User: The target is a MarR family DNA-binding transcriptional regulator from Eubacteriales, possibly just one domain of it.

Target sequence: MPKEEYSRLNTFLVDTFNVILKTEEKALSSGRFGELSIREMHIIETVCAANREGGSNRTTDIAQDQGVTPGTLTVAINRLVRKGYIRRLQDEDDKRIIRLYPTRKGEEANRHHERFHQNMVLAVTNRLDQAELETLERALEVIRTYFNSNLQEELWQSES

Starting minibinder: MTKKEKLLAVYEEALAAFKALTKYKEAIEDMMKDDDDEDYFKMLRKNIKSSKEMIKEAEEAIEKIKQ

In silico complex, binder last:
Amino acid sequence: MPKEEYSRLNTFLVDTFNVILKTEEKALSSGRFGELSIREMHIIETVCAANREGGSNRTTDIAQDQGVTPGTLTVAINRLVRKGYIRRLQDEDDKRIIRLYPTRKGEEANRHHERFHQNMVLAVTNRLDQAELETLERALEVIRTYFNSNLQEELWQSES
Amino acid sequence: MTKKEKLLAVYEEALAAFKALTKYKEAIEDMMKDDDDEDYFKMLRKNIKSSKEMIKEAEEAIEKIKQ
């Protein structure tokens, strides 16, 4: 694609991401769990997911998943423990390992946020017909591929 | 496929995606309609307007490629 059209695509994607993020922030701040930042809510979601199946609830692994240092995560976890959303427990076999668990309040916050996302999906599906939904699914796959492929690297190189 | 046909297919797919994503933003606007945050809605409406302008530009580009 020509360079101008890649710039326009990038603008559209960034603008779409901003709408989604700002809407998520607004919904969180207006609700019952408004004391939580978006980052704190996503940490709770990660901890909940790690404890269900398929992941590690070790502090270091959760930090890696969140893209932060363990020290940065520890600051956020301290606040979440103080607020009553997360608890820490030493591993039974290796006392150097600290595992993170949601409290009941943490699980409820996670379900509340999942309901928000479900409501967004319903609002979208009620407005789009089947053909439009299929197009949206393909568009989301293109966006995912665009950010995960080395196409962006090629664009950066050609612009230098 | 020819180079022209490949380019047209990319533009048509992008156009369809822009339209679907713009309807998605409009669904968000409707879902949030009872919120009284003027700055949020000003941002959202400007965003939707910009998306519709990009759609119009893509439609014009497709017509130019066909000719």

All structures and binding changes here are computational predictions, not observations. What do A17V, K23H and D37E do to the binder?

Expert: They bring a large predicted loss, so the starting design remains the running best. In that design, Lys23 forms a salt bridge with target Glu132, Asp37 forms one with target Lys26, and Ala17 grazes target Thr135 and Ala139. Mostly neutral histidine could weaken the first pairing, but the variant cannot be placed reliably and no single substitution can be blamed.

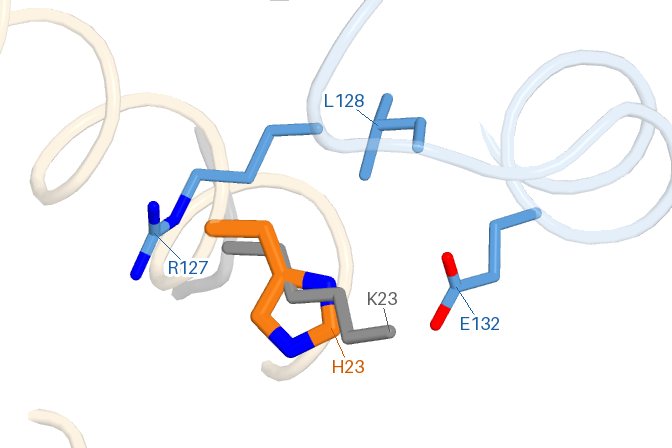
K23H near target Arg127, Leu128 and Glu132, with the old side chain gray, the new one orange and target residues blue. In every panel, a dashed line is a polar contact in that particular model; the discussion ignores those that don't recur across predictions.

User: What about K25H, in the first helix?

Expert: This is a predicted gain and becomes the running best. Histidine still lies against target Thr16 and Val19, though lysine's hydrogen bond to Thr16 goes. Binder Lys46 picks up a salt bridge with target Asp15. A compact, mostly uncharged ring may suit this weakly polar spot better than a long cation.

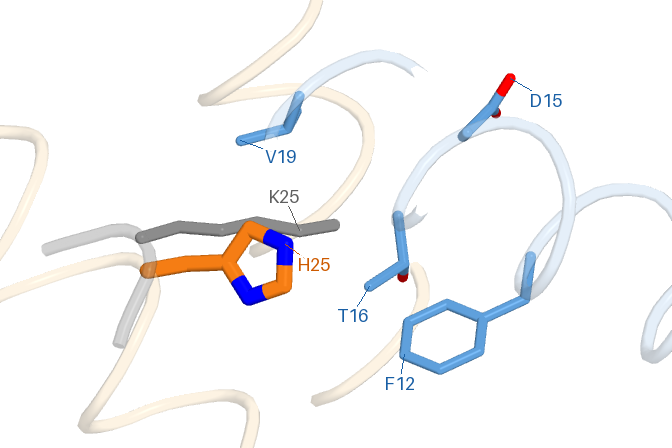
K25H with target Phe12, Asp15, Thr16 and Val19.

User: And M31R with Y40V?

Expert: The predicted loss is large, and the pair is dropped. Met31 rests on target Phe116, Met120 and Ala123, while Tyr40, in the second helix, hydrogen-bonds to target Thr23. The new binding mode is uncertain, but arginine would bring charge to a hydrophobic patch and valine cannot make that bond.

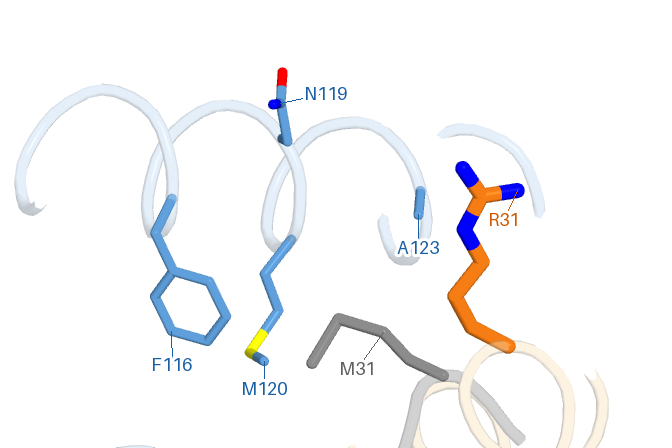
M31R with target Phe116, Asn119, Met120 and Ala123.

User: How do L21K, M43E and L44Y fare?

Expert: Together they give a large predicted loss, with no dependable bound structure, and none is kept. Leu21 nestles among target Phe12, Leu136 and Ala139, and Met43 and Leu44 both touch target Val19. Charge or extra bulk against these nonpolar residues is a plausible cause.

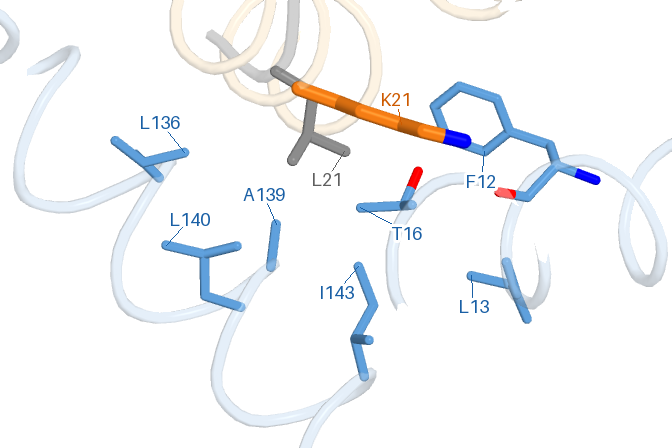
L21K, overlaid on the earlier design's pose, with target Phe12, Leu13, Thr16, Leu136, Ala139, Leu140 and Ile143.

User: What happens with E13A?

Expert: A predicted loss leaves the running best unchanged. Glu13 pairs with target Arg138, whereas alanine makes no lasting contact, and binder Ala20 also loses touch with target Thr135. Either change might contribute, so this does not establish that the salt bridge is required.

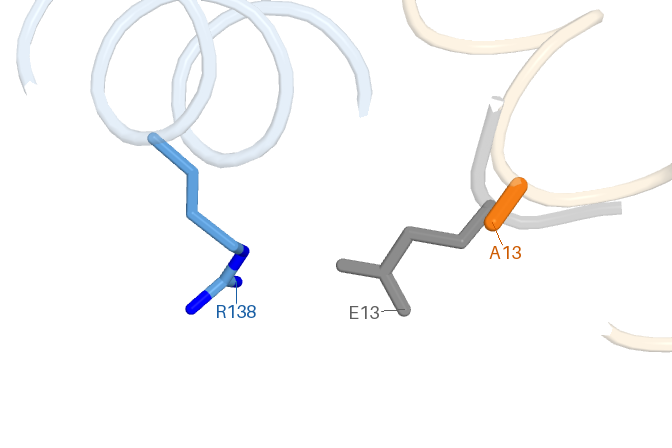
E13A with target Arg138.

User: What about A17S and M31F?

Expert: The pair yields a predicted gain and is carried forward. Serine, like alanine, only skims target Thr135 and Ala139. Phenylalanine keeps methionine's contacts with target Phe116, Met120 and Ala123 and adds Asn119. An aromatic ring should suit that patch, but the credit cannot be divided between the substitutions.

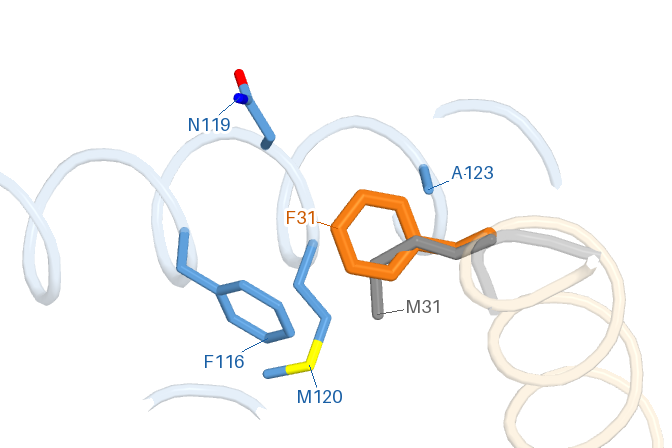
M31F with target Phe116, Asn119, Met120 and Ala123.

User: And K3E with D35N?

Expert: Predicted binding holds level, and neither is adopted. Binder position 3 has no lasting target contact with either residue. In the loop, Asn35 gives up aspartate's salt bridge to target Lys26 and merely brushes Lys26 and Ser30. That bridge looks dispensable, perhaps because binder Asp37 also pairs with Lys26.

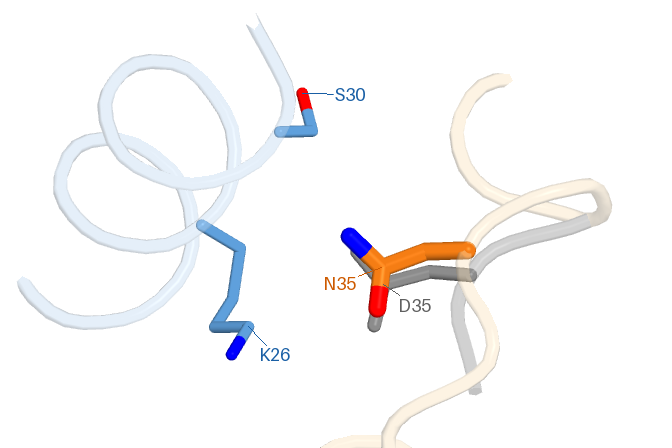
D35N with target Lys26 and Ser30.

User: What does F31Y do?

Expert: It causes a predicted loss, so Phe31 stays. Tyrosine retains target Met120 and Ala123 but loses Phe116 and Asn119. The added hydroxyl may be hard to accommodate on this largely hydrophobic surface, shifting the ring.

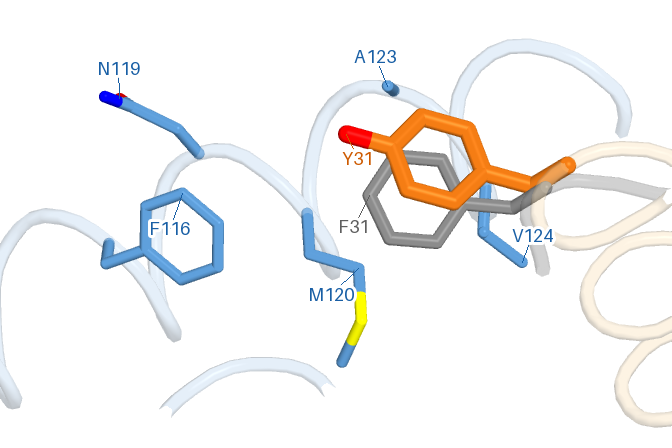
F31Y with target Phe116, Asn119, Met120, Ala123 and Val124.

User: How about K23E, D37R and N47D?

Expert: A large predicted loss rules this design out. Its placement is unreliable, but the old contacts suggest repulsion. Lys23 pairs with target Glu132 and Asp37 with target Lys26, so both reversals set like charges together. Asn47 hydrogen-bonds to target Thr16 beside Asp15, where another acid may also be unwelcome.

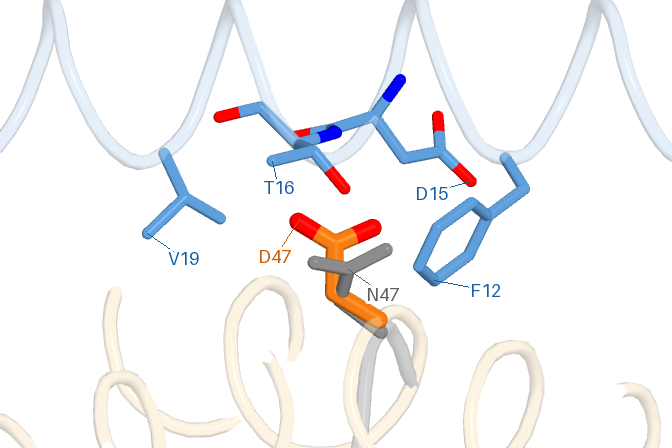
N47D, overlaid on the earlier design's pose, with target Phe12, Asp15, Thr16 and Val19.

User: And E57M, in the second helix?

Expert: There is no appreciable predicted change, and the running best stands. Glutamate's salt bridge with target Arg8 gives way to methionine lying against target Glu5. Binder Met54 also reaches target Leu9, so new packing may offset the lost charge pair.

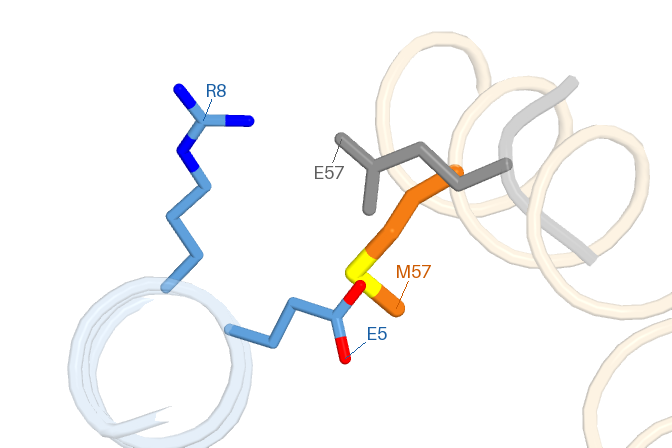
E57M with target Glu5 and Arg8.

User: What about F18Y?

Expert: The prediction is essentially unchanged, and Phe18 is retained. Phenylalanine touches target Leu9 and Phe12, while tyrosine touches only Phe12. Keeping an aromatic ring against that residue appears to be enough.

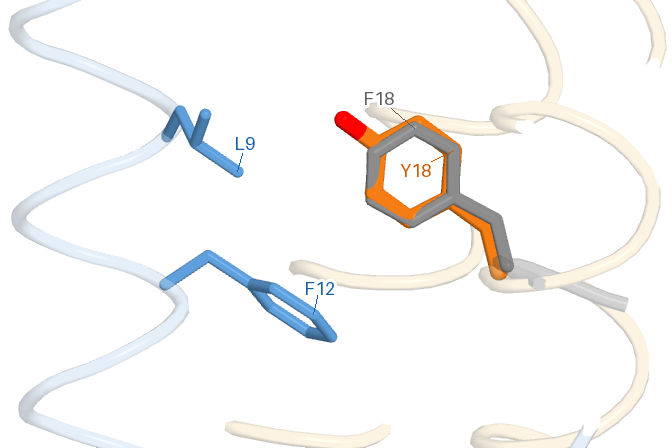
F18Y with target Leu9 and Phe12.

User: What comes of combining D35N, N47Q and E57M?

Expert: A predicted gain makes this the running best. Gln47 preserves asparagine's hydrogen bond to target Thr16 and its contacts with Phe12 and Asp15, and also reaches Val19. Asn35 and Met57 give up their salt bridges, with methionine now resting along target Arg8. Those two substitutions appeared in earlier neutral designs, which points toward the longer amide at 47, although it is never tested alone.

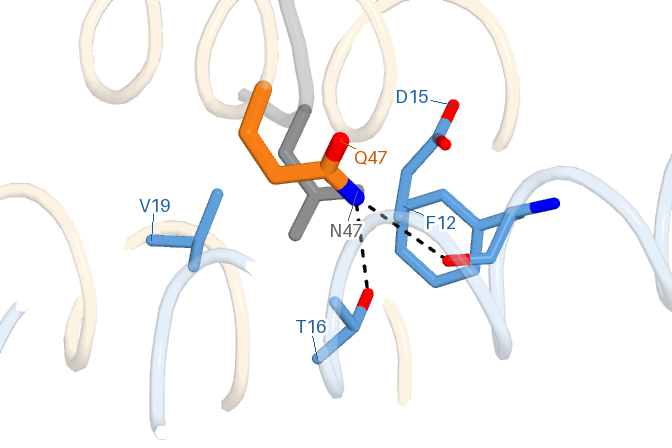
N47Q with target Phe12, Asp15, Thr16 and Val19.

User: How does F18K fare?

Expert: It is a predicted loss and is set aside. Lysine keeps contact with target Phe12 but not Leu9. Tyrosine did the same without penalty, so the likelier cause is replacing a ring with a flexible, charged chain at a nonpolar site.

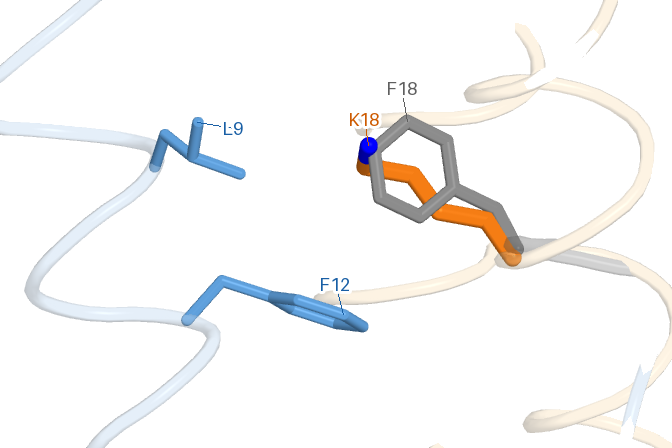
F18K with target Leu9 and Phe12.

User: And F18R?

Expert: Here the predicted loss is large, and Phe18 again stays. Arginine holds on to neither target Leu9 nor Phe12. Its charged group probably favors water over this patch, forfeiting even the contact that lysine kept.

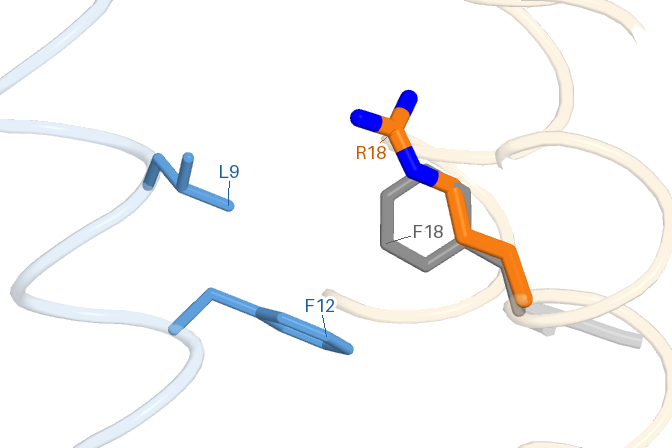
F18R with target Leu9 and Phe12.

User: What do E13R and F31M do together?

Expert: Predicted binding is about the same, so the running best holds. Arg13 loses the salt bridge to target Arg138, while Met31 touches the same target residues as phenylalanine: Phe116, Asn119, Met120 and Ala123. The contacts do not explain why losing this bridge is tolerated here when E13A was not. The result also cautions against crediting Phe31 alone for the earlier gain.

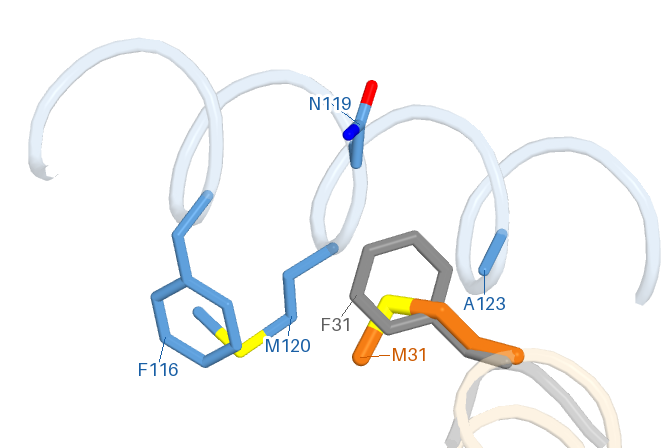
F31M with target Phe116, Asn119, Met120 and Ala123.

User: What about Y24A and E53H?

Expert: They produce a predicted loss and are not kept. Tyr24 spans target Ile20, Val124 and Leu136, but alanine reaches only Leu136. Glu53 just grazes target Arg8, and histidine makes no lasting contact. Lost hydrophobic packing at 24 is the likelier cause, though it is not isolated.

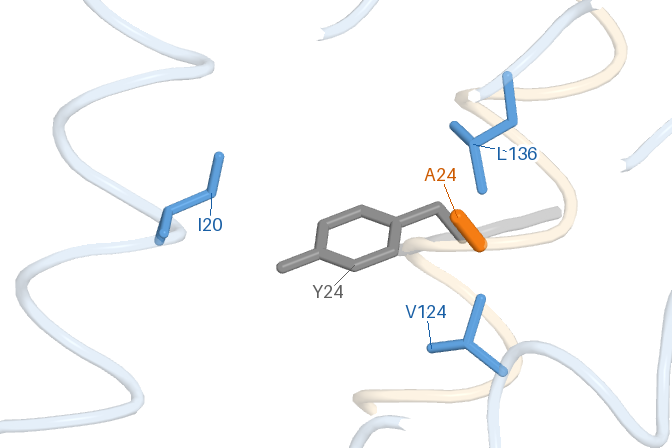
Y24A with target Ile20, Val124 and Leu136.

User: And E53D?

Expert: It is neutral in the prediction, and Glu53 remains. Both acids only brush target Arg8, so shortening this peripheral side chain seems to matter little.

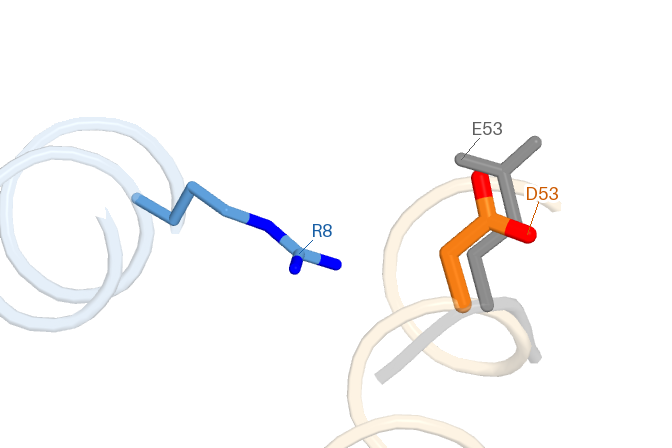
E53D with target Arg8.

User: How do D30T and Y40W fare?

Expert: The result is a predicted loss, leaving the running best in place. Thr30 cannot reproduce aspartate's salt bridge with target Arg127. Trp40 keeps the hydrogen bond to target Thr23 and the contact with Lys22, but loses Lys26. Either the missing charge or the bulkier ring could be responsible.

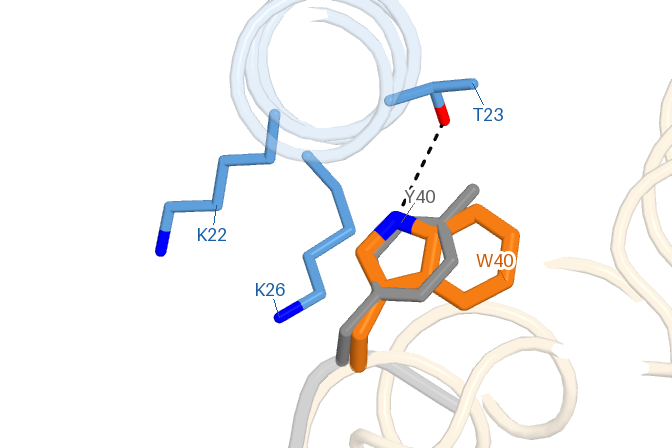
Y40W with target Lys22, Thr23 and Lys26.

User: Which design is best overall, and what does this target want from a binder?

Expert: The best carries A17S, K25H, M31F, D35N, N47Q and E57M. It shows a large predicted gain over the start, and its interface is modelled with confidence.

Its sequence is: MTKKEKLLAVYEEALASFKALTKYHEAIEDFMKDNDDEDYFKMLRKQIKSSKEMIKMAEEAIEKIKQ

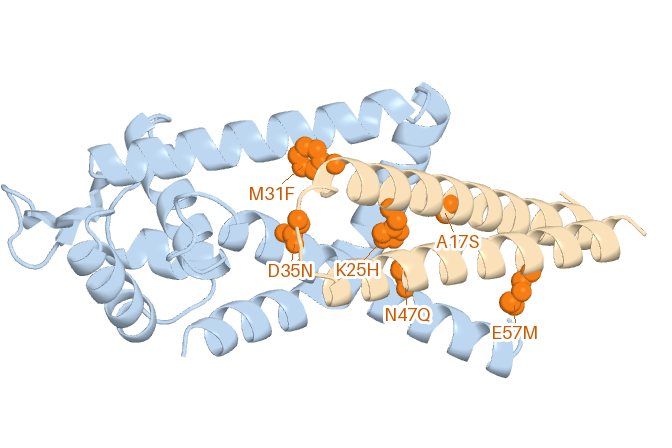
The whole final complex, with the target pale blue, the binder pale orange and side chains that differ from the start as orange spheres.

The predictions favor a hydrophobic face on the binder's first helix. That means an aromatic ring at 18 against target Phe12, and phenylalanine or methionine at 31 against target Phe116, Met120 and Ala123. Combined substitutions also suggest keeping Leu21 against target Phe12 and Leu136, and a large side chain like Tyr24 across target Ile20, Val124 and Leu136.

Near target Thr16, they favor histidine over lysine at binder position 25, and probably glutamine at 47. Binder Tyr40, hydrogen-bonded to target Thr23, and Met43, against target Val19, appear worth preserving.

Binder Lys23, Asp30 and Asp37 complement target Glu132, Arg127 and Lys26, though none is tested alone. The acids at binder positions 35 and 57 look replaceable, and the evidence at 13 is mixed.

The predictions disfavor lysine or arginine at 18, tyrosine at 31 and alanine at 13. Less directly, they warn against putting charge on the other hydrophobic patches, shrinking Tyr24, or reversing the charges at 23 and 37.